# Designing a nanobody against a peptidase M15A domain

This site asks a binder to cover small nonpolar patches while accommodating the charged side chains around them, mostly on loops. The target is a peptidase M15A C-terminal domain-containing protein from a hydrothermal vent metagenome. All structures and changes in binding described here are predictions, not measurements.

Target sequence: MSLIFFKMDEFVCGCGCGRNEIDPGFVAILDKIRTTYYDRPLVVTSGYRCPEWDKKVGGKGNHPTGSAVDMLVSKGTNMYDFTQACFAMGIPRVIVYRDKPHIHIDTVADKPKGVFVL

Starting nanobody: QVQLQESGGGLVQPGGSLRLSCSASGSISSIYVIGWYRQALGKQRELVANIWNDGDIWYIDSVKGRFTISRDNAKNMVYLQMNSLKPEDTAVYFCNAYEITDSRRKPVEQYWGQGTQVTVSS

Structure prediction before any mutation:
């Protein structure tokens, strides 16, 4: 399946190590969200993280699975519409941050479904 | 290709004000989100403020009420008005933009300016 709005290299680990173990199936879900439910630009701020980088930035092991992404989505109406689009595609986990400009979503196995505020 | 150029940095006393400017060499109307990052010596770059093309704005909590981001599409300019400056605001400030290319079919492109130094010291 060809991607319309994302390239795989957008998800490379931000530490500069060059690793990118993002799940292609997860990226396909993101591409479908963008094409069908949230017809607005989506900026990836973090995709795959190697375990060392995830620990350094305070991660909880989600991004190393390749099934998590942080995206720039303004709070309010855009975030409402984006989370609605995520739910339409079956995304089980959404994290909103009080002090960060991005939203986290993931399909990581064996973690509780929900919308979490940190 | 968009080129970004910051200006307005300098040395200021605590409590003082500075206005940073970011000029874009392309049409700013193609910019989806533009904003300001800062990097203090020995620290990671952090996002300070963003303004989206639909007018939505975000600030990091430590600058809320003191900093104001704005854009002037006619002049291809984005501004960061910095009031009540504190020593912890000392950093190199970078303009950053994400451009929407022609295409429902291409990734968003990212651009950085070269940075402008802001120093707040007594």
């Amino acid at each position: 399946m060809s991607l319309i709005f994302f390239k795989m290299d957008e998800f490379v680990c931000g530490c500069g190590c060059g690793r990118n173990e993002i799940d292609p199936g997860f990226v396909a879900i993101l591409d479908k969200i963008r094409t069908t439910y949230y017809d607005r630009p989506l900026v990836v701020t973090s995709g795959y993280r190697c375990p060392e980088w995830d620990k350094k930035v305070g991660g909880k092991g989600n991004h190393p699975t390749g099934s998590a992404v942080d995206m720039l989505v303004s709070k309010g109406t855009n975030m409402y519409d984006f989370t609605q689009a995520c739910f339409a595609m079956g995304i089980p986990r959404v994290i909103v941050y009080r002090d960060k400009p991005h939203i986290h979503i993931d399909t990581v196995a064996d973690k509780p479904k929900g919308v979490f505020v940190l | 290709q968009v080129q970004l150029q910051e200006s307005g940095g300098g040395l200021v006393q605590p409590g003082g004000s500075l206005r940073l400017s970011c000029s874009a060499s392309g049409s700013i109307s193609s910019i989806y989100v533009i904003g300001w990052y800062r990097q203090a010596l020995g620290k990671q770059r952090e996002l300070v403020a963003n303004i989206w093309n639909d007018g939505d704005i975000w600030y990091i909590d430590s600058v809320k009420g003191r900093f104001t981001i704005s854009r002037d599409n006619a002049k291809n300019m984005v501004y960061l008005q910095m009031n009540s400056l504190k020593p912890e605001d000392t950093a190199v400030y970078f303009c950053n933009a994400y451009e929407i290319t022609d295409s429902r079919r291409k990734p968003v492109e990212q651009y950085w300016g070269q940075g402008t130094q802001v120093t707040v010291s007594s």

Residues are numbered sequentially along each chain, not by an antibody scheme. Every mutation is in the binder, and each mutant is built on and compared with the baseline, the best design so far.

## Trp58→Val

Carrying Trp58→Val, the binder is predicted to bind more weakly than the baseline. The CDR2 tryptophan rests against target Lys100 and Pro101, and valine may be too short to cover them. The mutant cannot be placed reliably, so its contacts are unknown.

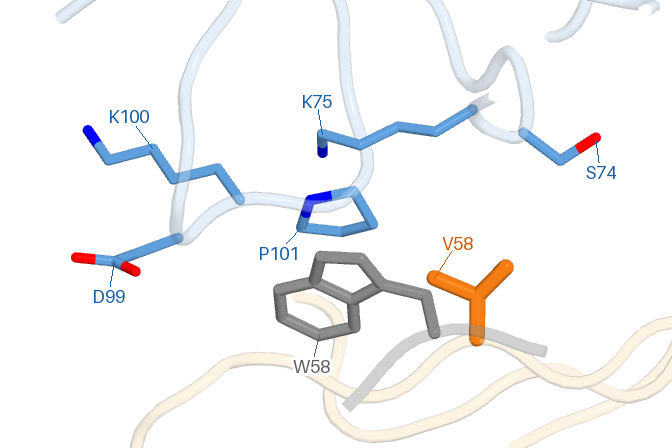
Trp58→Val near target Asp99, Lys100 and Pro101, with the old side chain gray, the new one orange and target residues blue. Dashes in these pictures mark polar contacts in a single prediction; the text follows the consensus of the predictions, so the two can differ.

## Tyr32→Ile

Predicted binding after Tyr32→Ile is greatly reduced. The CDR1 tyrosine lies against target Pro41 and Val43. Isoleucine is nonpolar but lacks the ring's shape and reach, a possible cause that the uncertain pose cannot confirm.

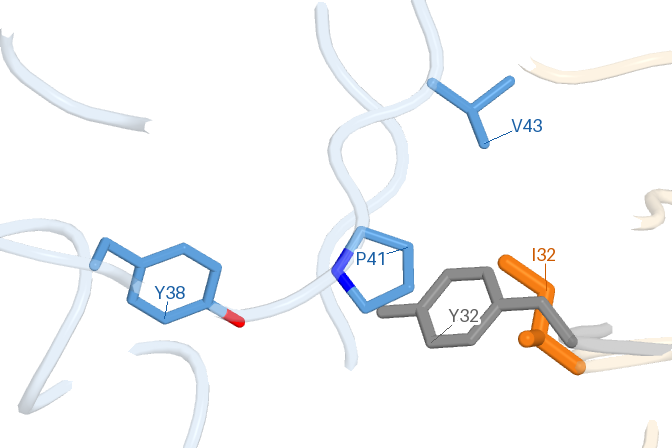
Tyr32→Ile with target Tyr38, Pro41 and Val43.

## Asp54→Val

In silico, the Asp54→Val mutant's affinity declines. This CDR2 aspartate only grazes target Asn78, and the mutant has no dependable pose. So slight a contact does not explain the loss.

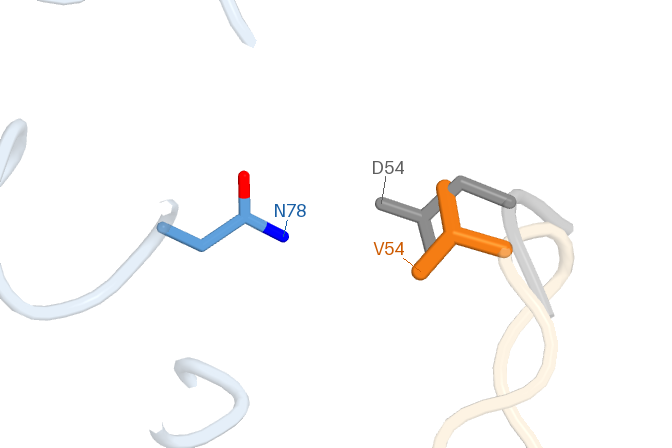
Asp54→Val beside target Asn78.

## Lys106→Arg

The Lys106→Arg mutant is predicted to bind better, and becomes the baseline. Both side chains at this CDR3 position brush target Ile4 and Phe5, but arginine also just reaches target Arg34. The backbone of binder Arg104 gains a hydrogen bond to Arg34, so the benefit may come from how the loop sits.

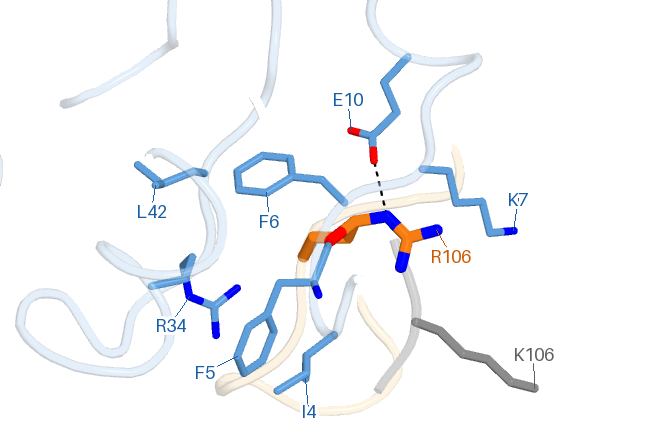
Lys106→Arg near target Ile4, Phe5 and Arg34, with the old binder overlaid on the new pose.

## Trp58→Phe

Given Trp58→Phe, the model expects improved binding, and the mutation is kept. Phenylalanine covers target Asp99, Lys100 and Pro101, as tryptophan does in the baseline, while the hydrogen bond from binder Arg104 to target Arg34 disappears. Taken with the valine result, this suggests that the patch suits an aromatic face and fits a single ring best.

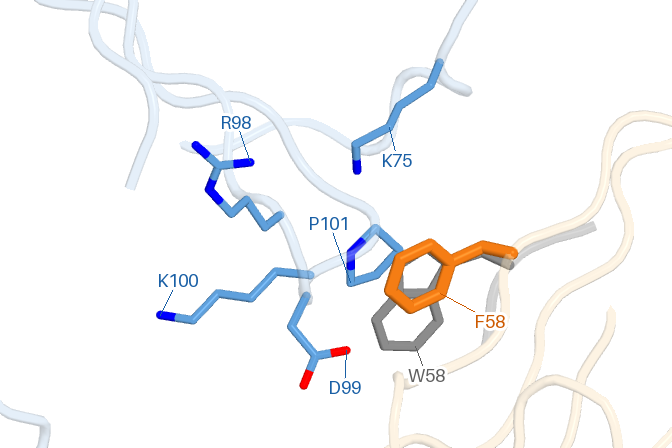
Trp58→Phe against target Asp99, Lys100 and Pro101.

## Ile34→Met + Asn53→Asp

With Ile34→Met + Asn53→Asp, the computed interaction is stronger, and both mutations carry forward. Position 34 in CDR1 makes no lasting target contact either way. In CDR2, Asn53 has none either, but Asp53 forms a salt bridge with target Arg40. Binder Asp54 also pairs with that arginine, and binder Tyr32 settles against it. Charge pairing is the likely benefit, although neither mutation is tested alone.

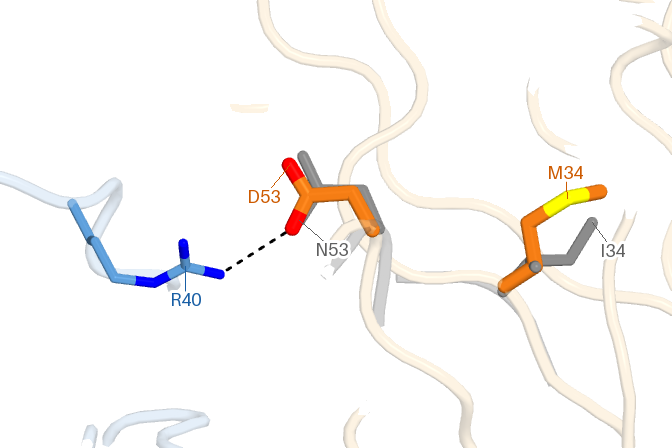
Ile34→Met + Asn53→Asp, with target Arg40.

## Tyr32→Met

Modelled binding after Tyr32→Met is sharply reduced. Tyrosine contacts target Arg40, Pro41 and Val43 and hydrogen-bonds to the Pro41 backbone. Methionine, with no ring or hydroxyl, keeps only the packing against Pro41.

CDR2 changes partners too. Binder Asp54 trades target Arg40 for a hydrogen bond to Ser74. Binder Asp56 loses its hydrogen bonds to target Ser74 and Asn78, instead lying against Lys75 and bonding to its backbone. In this background, the gains apparently fail to cover the losses.

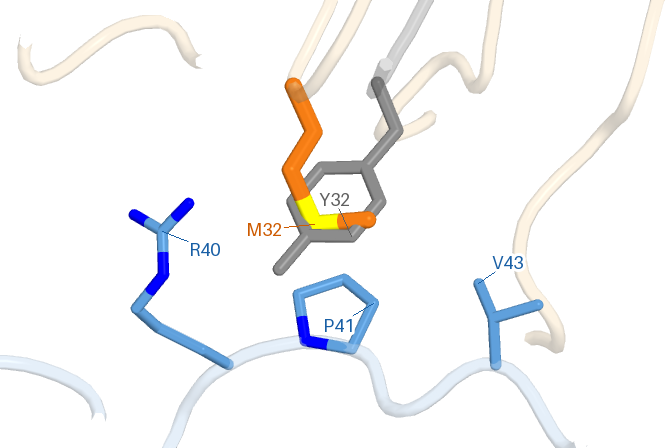
Tyr32→Met with target Arg40, Pro41 and Val43.

## Ile100→Leu

In silico, the Ile100→Leu mutant's affinity is on par with the baseline, which stays unchanged. Both isomers at this CDR3 position sit against target Pro41, which seems indifferent to their branching.

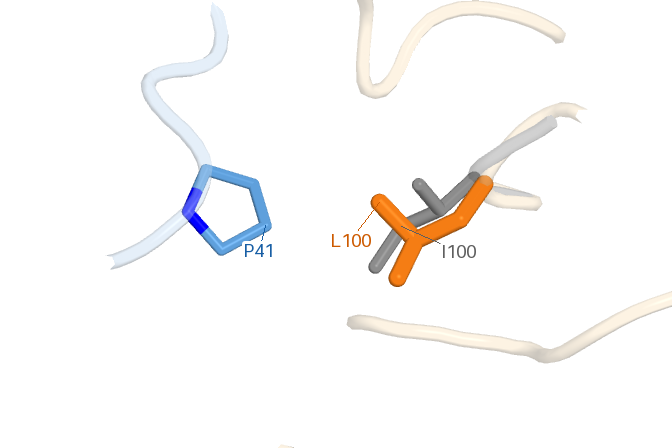
Ile100→Leu against target Pro41.

## Ile31→Phe + Tyr32→Met + Ile100→Leu + Arg104→Ser

The Ile31→Phe + Tyr32→Met + Ile100→Leu + Arg104→Ser mutant is predicted to bind better, and all four mutations enter the baseline. Position 31 in CDR1 has no steady target contact before or after. Met32 again keeps only target Pro41, with the same CDR2 rearrangement, and Leu100 also stays against Pro41. In CDR3, Arg104 lies against target Phe5, whereas serine only skims it.

These contacts do not explain the gain. On their own, Tyr32→Met is strongly unfavorable and Ile100→Leu neutral, so the other two mutations, or the combination, presumably make the difference.

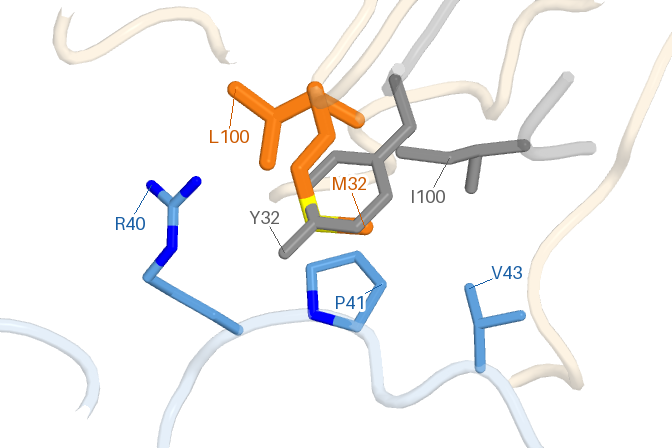
The Tyr32→Met and Ile100→Leu mutations with target Arg40, Pro41 and Val43.

## Ser30→Arg

Given Ser30→Arg, the model expects essentially unaltered binding, and the baseline stands. Neither side chain at this CDR1 position holds a target contact, so the added charge appears to have no partner.

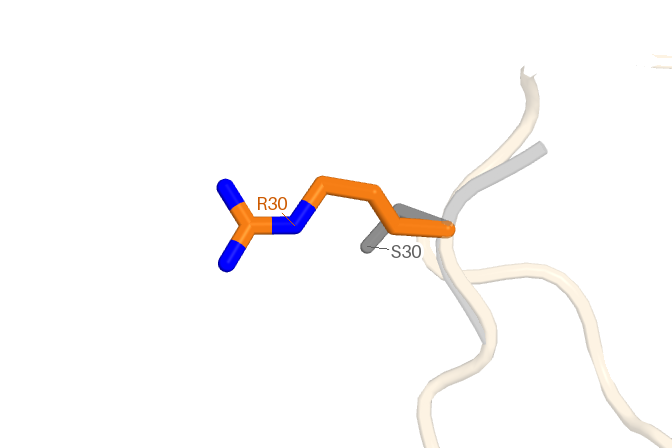
Ser30→Arg, with no target residue close enough to draw.

## Phe58→Asp

Carrying Phe58→Asp, the binder forms a far weaker predicted interaction. The ring's packing against target Asp99, Lys100 and Pro101 is lost, and aspartate only grazes target Ser74 and Lys75 in a shifted pose. Binder Asp54 returns from target Ser74 to Arg40, binder Asp56 moves from Lys75 to Ser74, and binder Tyr98 picks up Leu72. A small carboxylate probably cannot replace the aromatic face, and may be repelled by target Asp99.

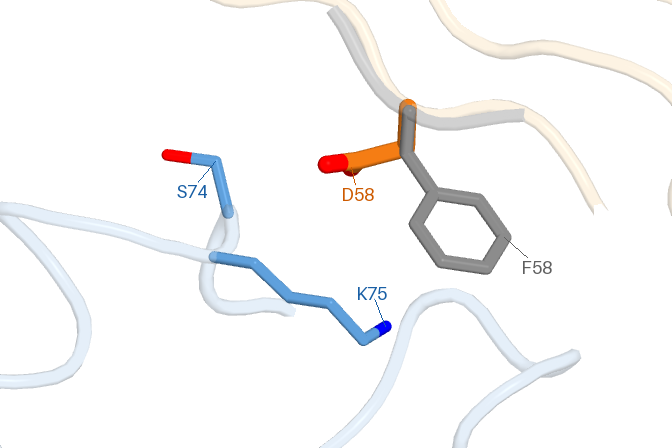
Phe58→Asp near target Ser74 and Lys75, with the old binder overlaid on the new pose.

## Tyr98→Gly

Predicted binding after Tyr98→Gly falls steeply. This CDR3 tyrosine covers target Val43, while glycine makes no lasting contact. Removing the side chain likely uncovers a nonpolar patch and may also loosen the loop.

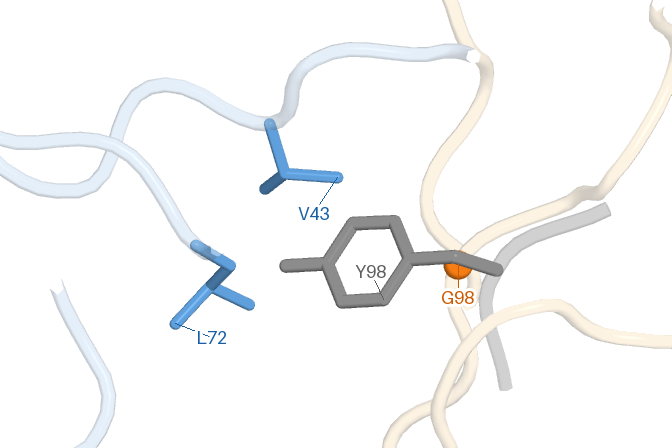
Tyr98→Gly near target Val43 and Leu72.

## Leu100→Phe + Arg106→Lys

In silico, the Leu100→Phe + Arg106→Lys mutant's affinity declines. Phenylalanine keeps target Pro41 and adds Arg40, while lysine brushes target Ile4 and Phe5 just as arginine does. The contacts offer no clear cause. Reversing the earlier favorable Lys106→Arg may contribute, but the two effects are not separated.

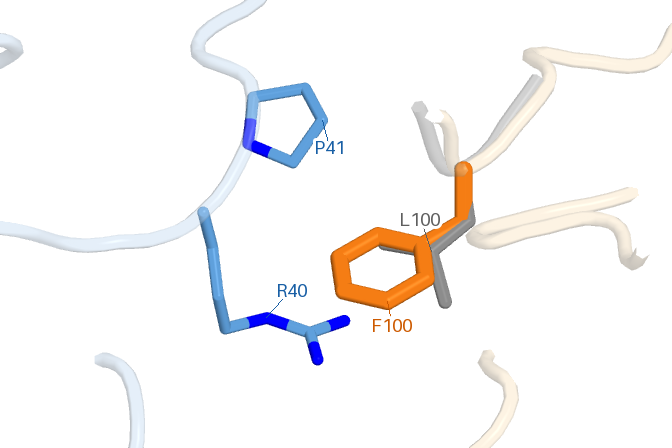
The Leu100→Phe mutation with target Arg40 and Pro41.

## Asp56→Leu + Tyr98→His

The Asp56→Leu + Tyr98→His mutant is predicted to bind much worse. Leucine cannot make the hydrogen bond from Asp56 to the target Lys75 backbone, and histidine offers target Val43 a smaller, more polar ring. Either could matter, and the model settles on no trustworthy pose.

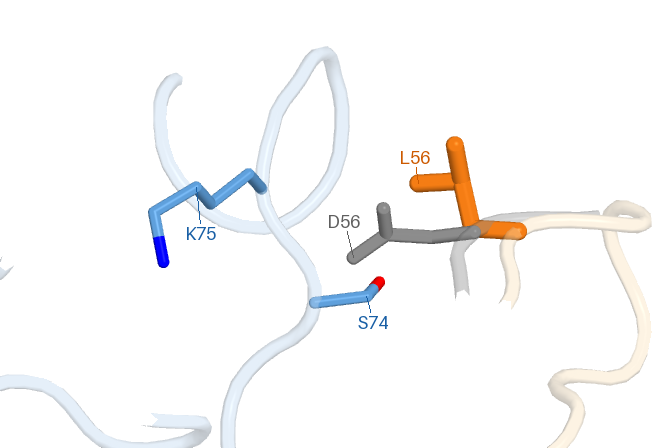
The Asp56→Leu mutation beside target Ser74 and Lys75.

## Arg105→Val

Given Arg105→Val, the model expects greatly diminished binding. This CDR3 arginine lies against target Ile4 and Phe5, which valine hardly reaches. Binder Pro107 also loses its packing against target Phe5 and Phe6. Arginine's long side chain seems to provide nonpolar contact while holding the loop in place.

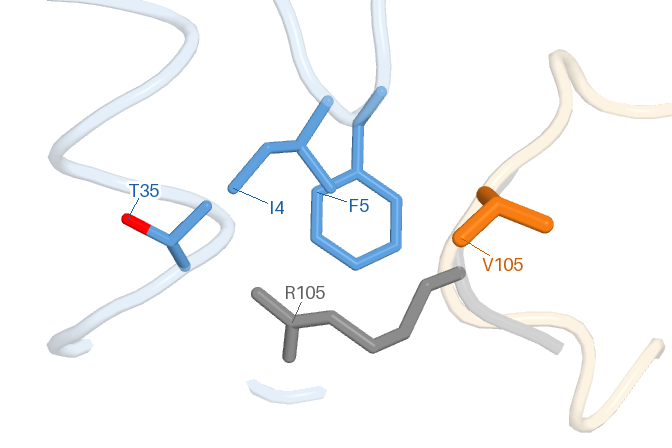
Arg105→Val near target Ile4, Phe5 and Thr35.

## Asp56→Tyr + Glu99→Lys + Thr101→Asn + Arg105→Tyr

With Asp56→Tyr + Glu99→Lys + Thr101→Asn + Arg105→Tyr, the computed interaction is far weaker. Tyr56 still lies against target Ser74 and Lys75 but lacks the backbone hydrogen bond. In CDR3, Lys99 loses a light touch on target Pro41, Asn101 loses one on Arg34, and Tyr105 keeps Ile4 but not Phe5. Binder Asp61 also comes up against the like-charged target Asp99.

Binder Pro107 again loses target Phe5 and Phe6, echoing Arg105→Val, though no single mutation can be blamed.

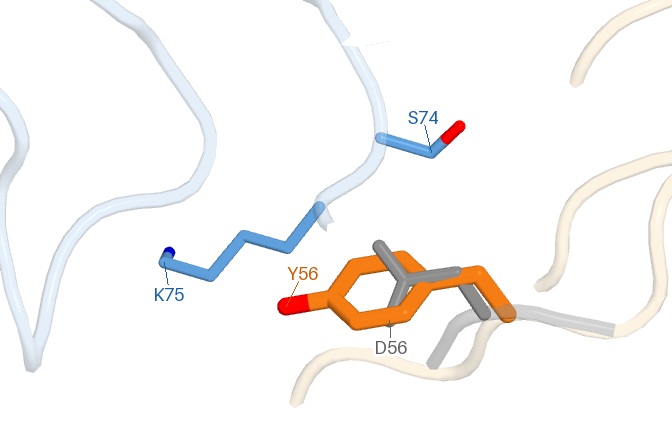
The Asp56→Tyr mutation with target Ser74 and Lys75.

## Phe58→Trp + Arg106→Glu

Modelled binding after Phe58→Trp + Arg106→Glu is greatly reduced. The pair restores the larger, previously less favored ring at the target's Asp99–Pro101 patch and reverses a charge near target Ile4 and Phe5. Without a reliable pose or separate tests in this background, their shares of the loss are unknown.

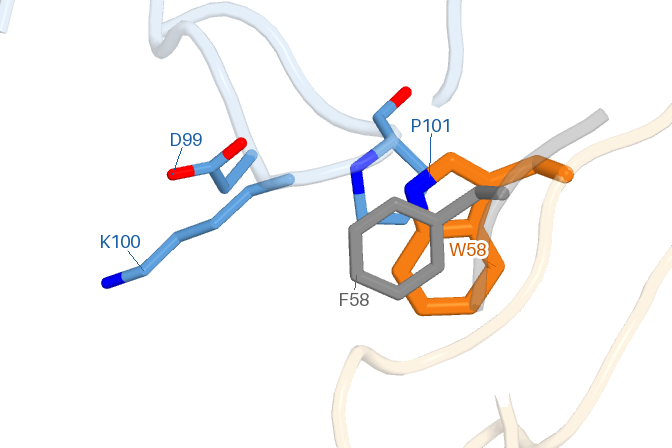
The Phe58→Trp mutation with target Asp99, Lys100 and Pro101.

## What the predictions favor

The best design carries Ile31→Phe + Tyr32→Met + Ile34→Met + Asn53→Asp + Trp58→Phe + Ile100→Leu + Arg104→Ser + Lys106→Arg. It is predicted to bind far better than the starting nanobody, with a confidently modelled interface.

Final sequence: QVQLQESGGGLVQPGGSLRLSCSASGSISSFMVMGWYRQALGKQRELVANIWDDGDIFYIDSVKGRFTISRDNAKNMVYLQMNSLKPEDTAVYFCNAYELTDSSRRPVEQYWGQGTQVTVSS

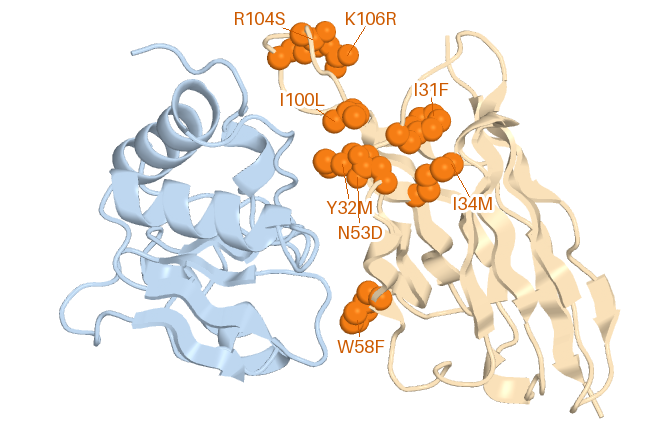
The final complex, with the target pale blue, the binder pale orange and side chains that differ from the start as orange spheres.

The predictions favor nonpolar cover at several patches. Binder position 58 does best with phenylalanine over target Asp99–Pro101, and Tyr98 covers target Val43. Leucine or isoleucine at binder position 100 suits target Pro41. Binder Arg105 and Pro107 hold the target's Ile4–Lys7 stretch, with arginine preferred beside them at 106. Binder Trp52, never varied, lies across target Leu72–Ser74.

The polar contacts come largely from CDR2 aspartates: Asp53 pairs with target Arg40, Asp54 hydrogen-bonds to Ser74 and Asn78, and Asp56 to the Lys75 backbone. Framework Lys64 adds a salt bridge to target Asp99.

The predictions argue against small side chains at binder positions 58, 98 and 105, against valine at 54 and, less directly, against replacing Asp56. Position 32 depends on context: losing tyrosine alone is costly, and methionine is favored only as part of the four-mutation combination.